Side-chain swaps in a minibinder against baseplate assembly protein W

The target, baseplate assembly protein W from unclassified Caudoviricetes: MQYYVYSDINQSLKSNYVYDIDSIKQSIISILTTSKNTRLFLADFGSNLEDLLFEPMTEALAFQMYNEIVEAIYRWEPRVILDTSRSSVDPDYDNHIYRVYLVFEVVGLGDDRFEQVIGLSK

The starting design, a 70-residue minibinder: SPPMTEEQRRLFERLLREAEELGPEDAYNRDAIMYILEKAEKSSSAKAQRYLEHAARILAVIEEERRRRQ

A model of the two together, with the target as the first chain:
Amino acid sequence: MQYYVYSDINQSLKSNYVYDIDSIKQSIISILTTSKNTRLFLADFGSNLEDLLFEPMTEALAFQMYNEIVEAIYRWEPRVILDTSRSSVDPDYDNHIYRVYLVFEVVGLGDDRFEQVIGLSK
Amino acid sequence: SPPMTEEQRRLFERLLREAEELGPEDAYNRDAIMYILEKAEKSSSAKAQRYLEHAARILAVIEEERRRRQ
């Protein structure tokens, strides 16, 4: 699996706040890019996205990837509440990349919304 | 804004029992759910609803994963 993270958030505003969000974003990336059954001591960690990337790109597969991503995040990063109306997985047929748009709030960090954009490809 | 409704209180209590029944292999998620429930209790009814639904979703994912491992 190859992935690409799009930088779109100013992380310099507050040191404690920045560390918390950076840690959460790194956790999300780790969850999405680690295939289950590849770690010795935490075999269930991760997602089943890699197998999906080997199938032909379709809108139906993008929706299936979205559901896998949602479940994996709730399982392994419970601090994140996804905004499902603003989060999506969009296929880019020309570049053969699924663009993952995540909009979320973090439990305990008020009502602020955060964004992470990740490109996934085989 | 008003605190949790009676219906939300009943859901809170059910989710608390379910979280407490998680085994040691799910201690991270139990602790996270307990934290989420604490925040729900201290929130308005609207925010409490989002947190309660979130805790319920986490428990549902864990139960589904356990069922598939048999």
């Amino acid at each position: 699996m190859q992935y690409y993270v799009y930088s779109d958030i100013n992380q310099s505003l507050k040191s404690n706040y920045v560390y918390d969000i950076d840690s959460i974003k790194q956790s999300i990336i780790s969850i999405l890019t680690t295939s289950k059954n590849t770690r010795l001591f935490l075999a269930d960690f991760g997602s089943n996205l890699e197998d999906l990337l080997f199938e032909p790109m379709t809108e139906a597969l993008a929706f299936q990837m979205y559901n896998e991503i949602v479940e994996a995040i709730y399982r392994w990063e419970p601090r994140v509440i996804l905004d499902t109306s603003r989060s999506s997985v969009d296929p880019d047929y020309d570049n053969h990349i699924y663009r993952v748009y995540l909009v979320f709030e973090v439990v305990g960090l008020g009502d602020d919304r955060f964004e992470q954009v990740i490109g996934l490809s085989k | 804004s008003p605190p949790m409704t009676e219906e939300q209180r009943r859901l809170f209590e059910r989710l608390l029992r379910e979280a407490e029944e998680l085994g040691p292999e799910d201690a991270y998620n139990r602790d996270a759910i307990m934290y989420i429930l604490e925040k729900a209790e201290k929130s308005s009814s609207a925010k409490a609803q989002r947190y309660l639904e979130h805790a319920a979703r986490i428990l549902a994912v864990i139960e589904e994963e356990r069922r598939r491992r048999q």

The site combined a helical stretch of the target around Tyr74 and Arg75, the following Pro78, strand residues including Ile81 and Val107, and loops bearing Asp44 and Asp111. The binder met it with helices 2 and 3 and the loop before helix 2. All structures and binding changes described here came from computational predictions, not from measurements.

1. Asn29Arg, in helix 2, ranked worse than the starting design, which remained the running best. The asparagine had hydrogen-bonded to target Arg75, including its backbone. Arginine lay against that residue without those bonds and brought like charges together, a probable source of the penalty. Binder Asp26 and Val61 also lost their contacts with target Arg75, and binder Glu65 lost its salt bridge to target Lys36.

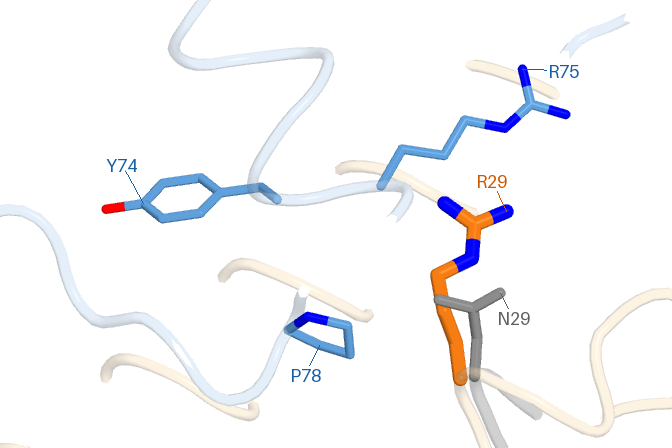
Asn29Arg, with the old side chain in gray, the new one in orange and target Tyr74, Arg75 and Pro78 in blue. Throughout, dashed lines are the polar contacts of just the one model drawn; the description keeps to bonds found in a majority of the models.

2. Ala32Ile, in helix 2, was predicted to weaken binding and was dropped. Alanine had rested against target Pro78, and isoleucine reached target Arg79 as well. However, binder Lys39 lost contact with target Val107, and binder Glu65 with target Lys36. The larger, branched side chain may have disturbed how the binder sat.

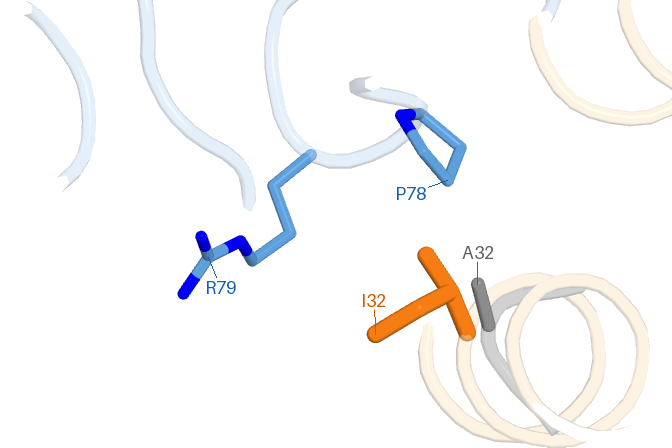
Ala32Ile beside target Pro78 and Arg79.

3. With Arg69His, near the end of helix 3, predicted binding was essentially unchanged, and the swap was not kept. A salt bridge to target Asp44 became a hydrogen bond, which apparently served about as well. The bridge from binder Glu65 to target Lys36 disappeared here too, suggesting that its loss did not explain the earlier setbacks.

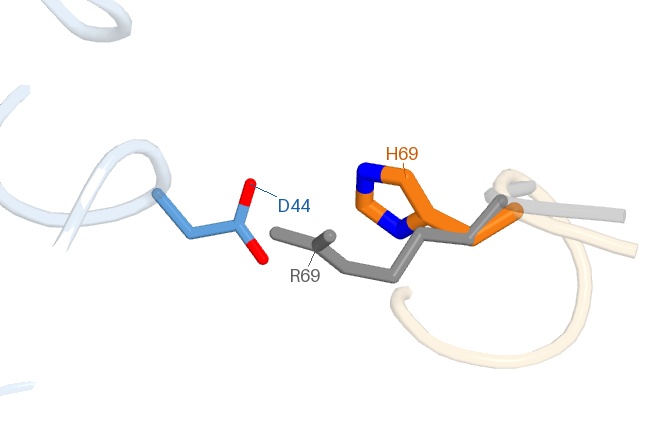
Arg69His with target Asp44.

4. Ile36Leu, in helix 2, ranked far worse and was discarded. Isoleucine had made a nonpolar contact with target Val107, but the leucine design could not be placed reliably on the target. The two side chains differ in where they branch, so shape was a possible cause, though there were no dependable new contacts to confirm it.

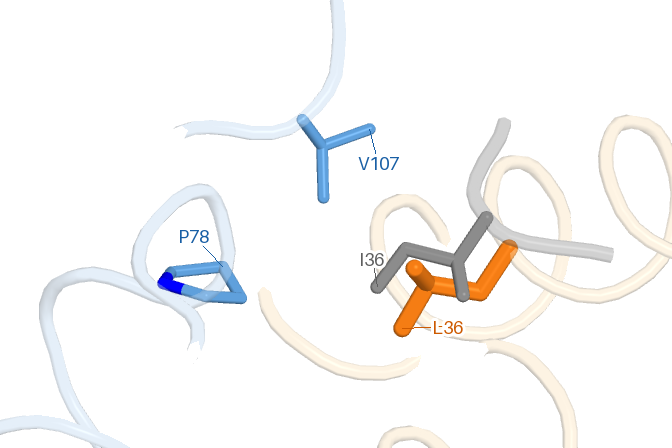
Ile36Leu shown with target Pro78 and Val107.

5. Glu38Asp, also in helix 2, left predicted binding about the same, so the starting design stayed in place. Neither acid engaged the target consistently. Shortening the side chain while preserving its charge presumably altered little at the interface.

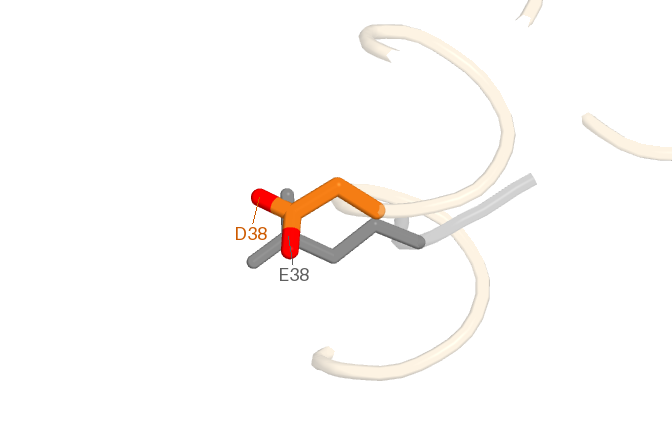
Glu38Asp, with no target residue near enough to draw.

6. Asp26Ala, in the loop before helix 2, was predicted to strengthen binding and became the running best. Aspartate had formed a salt bridge with target Arg75, which alanine only grazed. In exchange, binder Glu25 gained a backbone hydrogen bond to that arginine and binder Asn29 settled against it, although binder Val61 lost touch with it. Removing the charge pair may have allowed a better fit around the arginine, a reminder to judge a salt bridge together with its surroundings.

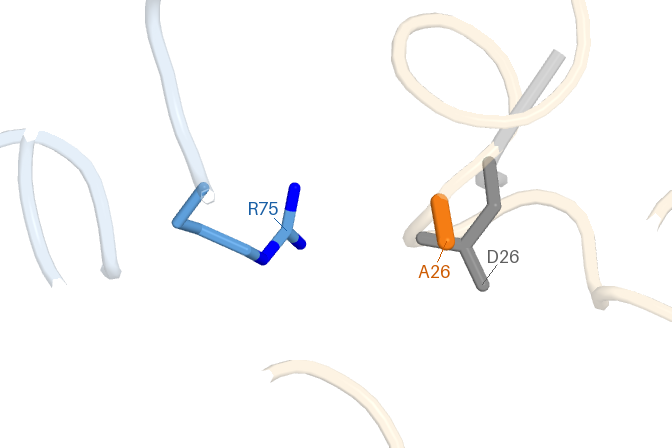
Asp26Ala next to target Arg75.

7. Lys47Arg, in helix 3, improved predicted binding and was carried forward with Asp26Ala as the new running best. Arginine preserved the salt bridge to target Asp111 and added contact with target Gly110. Nearby, binder Arg50 came to rest against target Glu105, and binder Tyr51 gained a hydrogen bond to the backbone of target Gly108. The broad, flat guanidinium group plausibly suited this glycine-rich loop better than lysine's small amino tip.

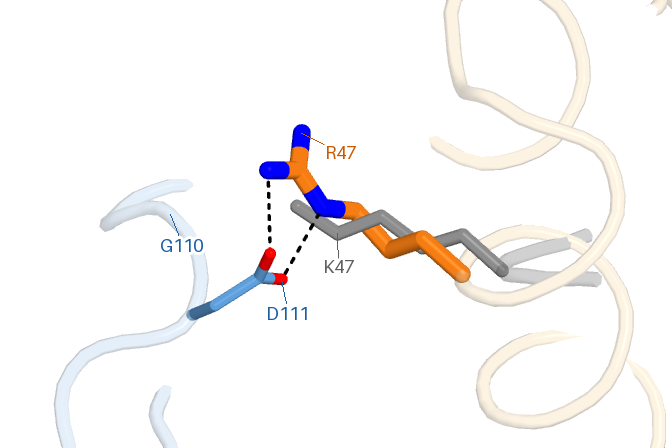
Lys47Arg with target Gly110 and Asp111.

8. Asp31Ala, in helix 2, ranked level with the running best and was not adopted. Neither residue had a lasting contact with the target. Unlike the same swap at binder position 26, this one brought no new interactions among its neighbors.

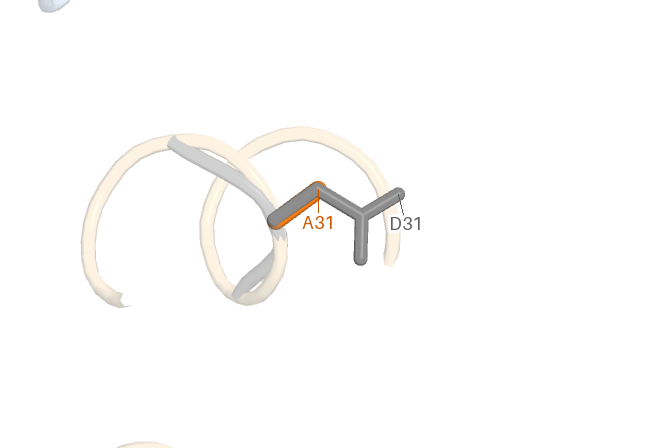
Asp31Ala, with no target residue within drawing range.

9. His54Asn, in helix 3, was predicted to destabilize the complex, so histidine stayed. Both side chains touched target Tyr74 and Ile81 and hydrogen-bonded to the backbone of target Pro78, but only histidine also bonded to the backbone of target Val80. The smaller amide seemingly could not span these partners as the ring had, and a new contact between binder Ile58 and target Tyr74 did not compensate.

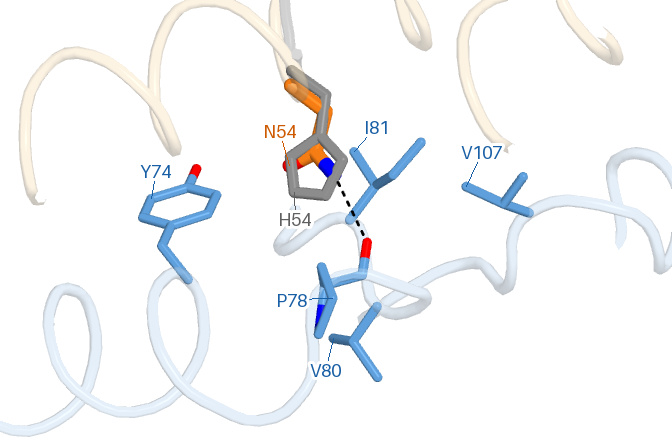
His54Asn among target Tyr74, Pro78, Val80, Ile81 and Val107.

10. Glu53Arg, in helix 3, made no appreciable difference to predicted binding and was left out. Although the swap reversed a charge right beside binder His54, neither side chain held on to the target. Consecutive residues in a helix point in different directions, which likely explained the contrast between these neighbors.

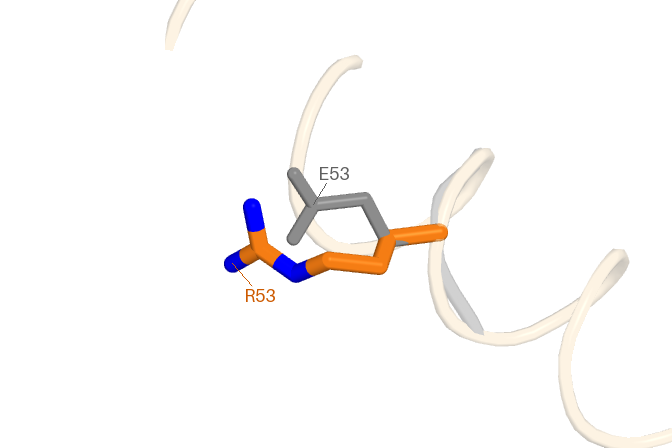
Glu53Arg, with no target residue close enough to appear.

11. Predicted binding was about the same after Arg57Gly, in helix 3, and the running best stood. Arginine had leaned on target Tyr74, whereas glycine hardly reached it. Binder Ile58 picked up contact with that ring, perhaps offsetting the missing side chain.

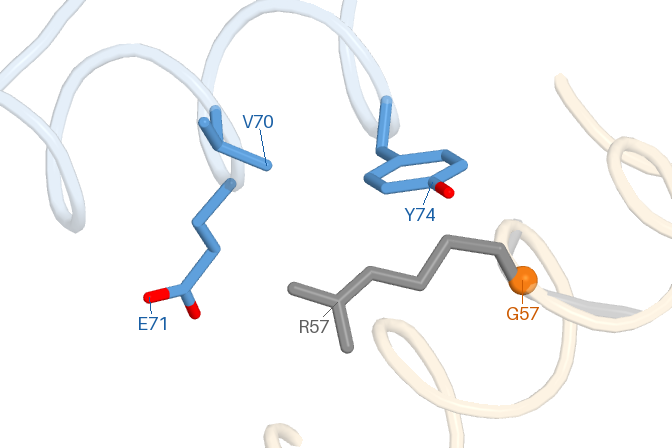
Arg57Gly near target Val70, Glu71 and Tyr74.

12. Ile36Leu, now tried alongside the retained Asp26Ala + Lys47Arg, was predicted to weaken binding greatly and was rejected. This time leucine did contact target Val107, as isoleucine had. Yet binder Lys39, Arg47 and Arg50 lost their close fit against target Val107, Gly110 and Glu105, respectively. Moving the branch point appeared to unsettle the surrounding interface, so hydrophobicity alone was evidently not enough here.

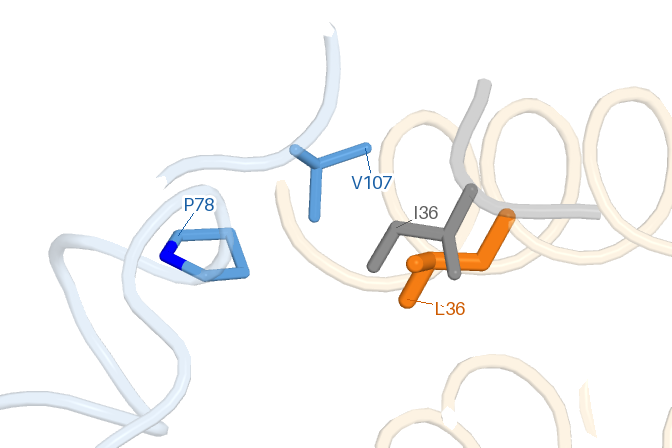
Ile36Leu alongside target Pro78 and Val107.

13. Asn29Thr ranked about the same as the running best and was not retained. Threonine still hydrogen-bonded to target Arg75, though no longer to its backbone. Binder Glu25 lost its backbone hydrogen bond to that arginine, while binder Ile62 gained contact with it. Taken with Asn29Arg, this suggested that the position accepted a small, neutral, polar residue more readily than a long, positive one.

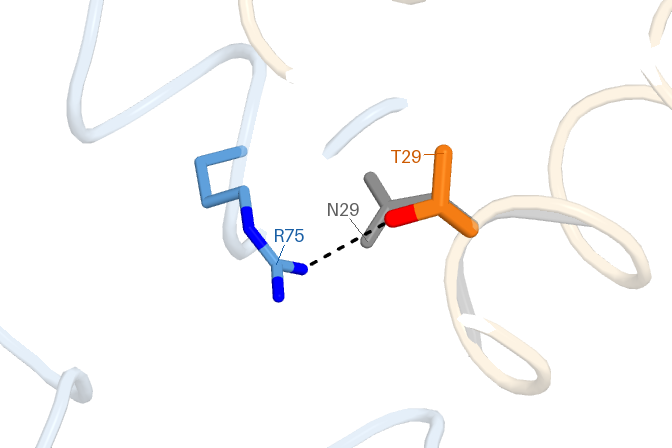
Asn29Thr with target Arg75, the old binder superimposed on the new pose.

14. Ala32Val reduced predicted binding and was set aside. Like isoleucine before it, valine touched target Arg79 in addition to Pro78. Binder Val61 regained contact with target Arg75, but binder Tyr28, Arg47 and Arg50 no longer nestled against target Trp76, Gly110 and Glu105, respectively. Both branched replacements had now added a local contact while losing others, implying that there was little room beyond alanine's methyl group.

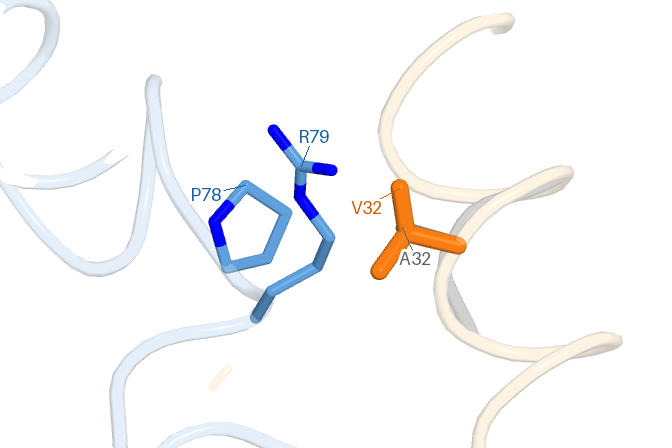
Ala32Val beside target Pro78 and Arg79.

15. Ile58Val, in helix 3, left predicted binding essentially unchanged and was not carried forward. Valine met target Pro78 just as isoleucine had. Both are nonpolar and branch close to the backbone, and isoleucine's extra carbon seemed dispensable.

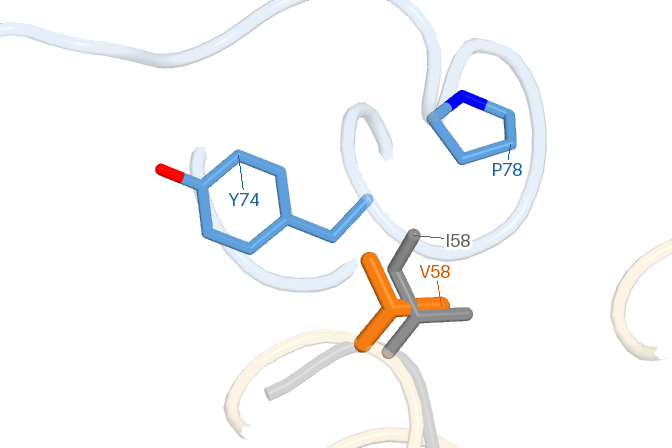
Ile58Val with target Tyr74 and Pro78.

16. Tyr35Leu, in helix 2, was predicted to destabilize the complex severely and was discarded. Tyrosine had lain against target Val107, which leucine scarcely brushed. Binder Lys39 traded its contact with that valine for a salt bridge to target Asp111, and binder Arg47 lost target Gly110. Binder Tyr28 gave up its packing with target Trp76 and gained hydrogen bonds to target Glu77 and Arg79. The new polar interactions apparently could not replace the lost packing.

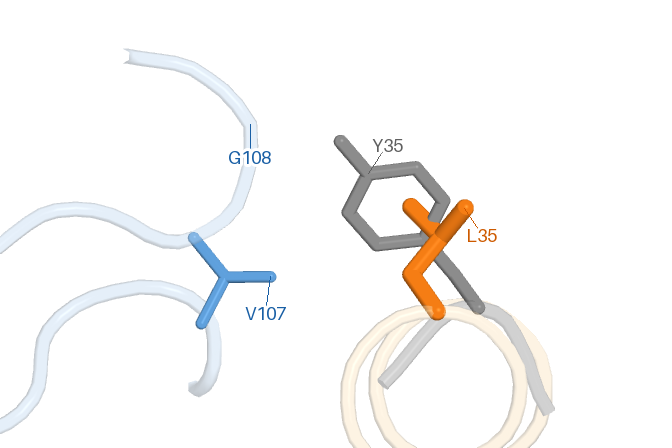
Tyr35Leu near target Val107 and Gly108.

17. Tyr28Phe, in helix 2, ranked on a par with the running best, which was kept. Removing the hydroxyl cost a hydrogen bond to the backbone of target Trp76, but the ring still lay against target Trp76 and Pro78. That bond therefore seemed to contribute little.

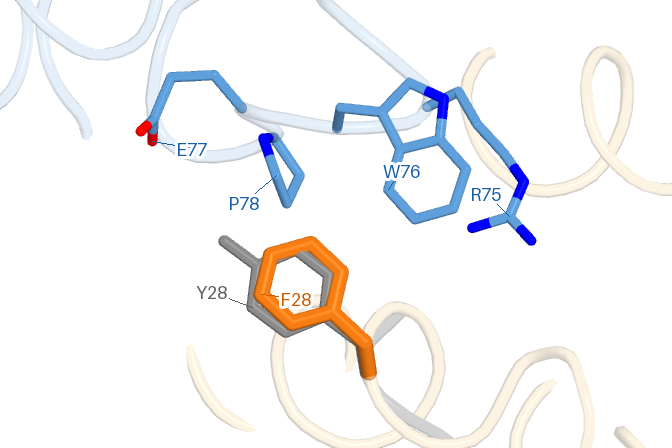
Tyr28Phe with target Arg75, Trp76, Glu77 and Pro78.

18. Predicted binding held steady with Lys39Gln, in helix 2, and the swap was not taken up. Glutamine maintained lysine's contacts with target Val107 and Gly108. The position probably contributed through the body of its side chain, with little need for a positive charge.

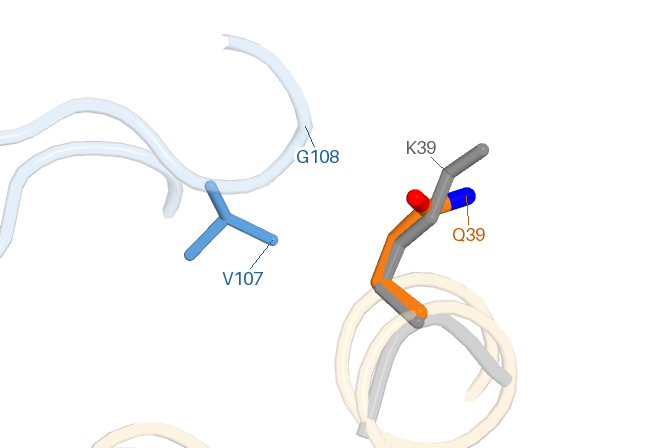
Lys39Gln beside target Val107 and Gly108.

19. Tyr35Val ranked worse, leaving the running best unchanged. Valine made no persistent contact with the target, and binder Lys39 again parted from target Val107. Both smaller aliphatic residues thus seemed to lack the ring's reach. The contacts did not clearly explain why valine cost less than leucine.

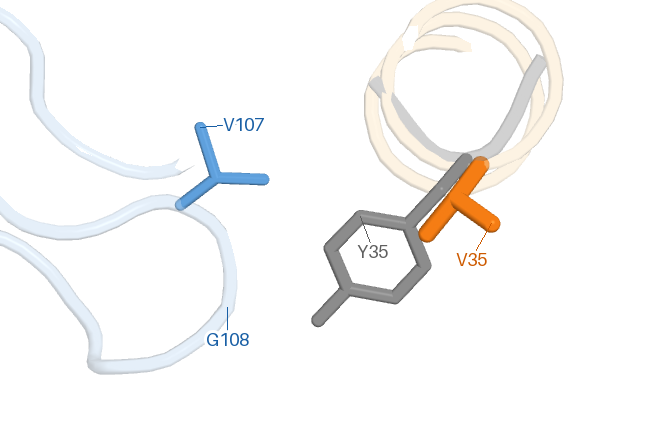
Tyr35Val shown with target Val107 and Gly108.

The best design overall carried Asp26Ala + Lys47Arg, ranked far better than the start and had a confidently predicted interface. Its sequence was: SPPMTEEQRRLFERLLREAEELGPEAAYNRDAIMYILEKAEKSSSARAQRYLEHAARILAVIEEERRRRQ

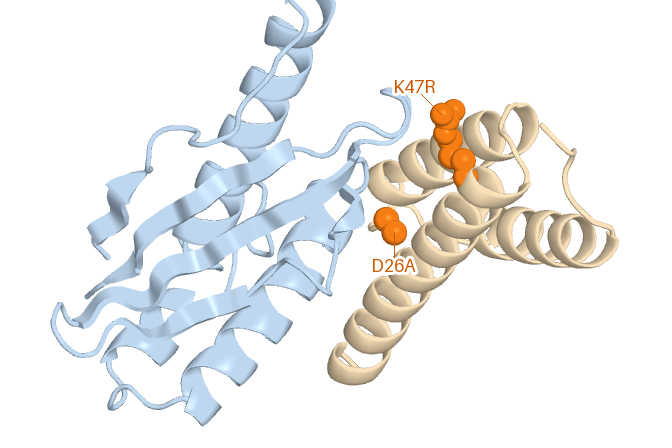
The whole final complex, with the target in pale blue, the binder in pale orange and the Asp26Ala + Lys47Arg side chains as orange spheres.

The predictions favored a binder that fitted closely around target Val107 and Pro78. Near the valine, they preferred the large aromatic ring of binder Tyr35 and the particular branching of binder Ile36. Near the proline, they preferred the small binder Ala32, together with binder His54, whose ring bonded to the target backbone at Pro78 and Val80.

On the polar flanks, they favored arginine at binder position 47, against target Gly110 and Asp111. Around target Arg75, they preferred alanine to aspartate at binder position 26, and a small, neutral hydrogen-bonding residue at binder position 29. There was more latitude elsewhere on the binder: position 28 accepted phenylalanine, 39 glutamine, 57 glycine, 58 valine and 69 histidine, while the swaps at 31, 38 and 53, off the interface, made little difference.

The binder changes to avoid, by these predictions, were leucine at 36, smaller aliphatic residues at 35, branched bulk at 32, asparagine at 54, and arginine at 29, where it faced the target's own positive charge.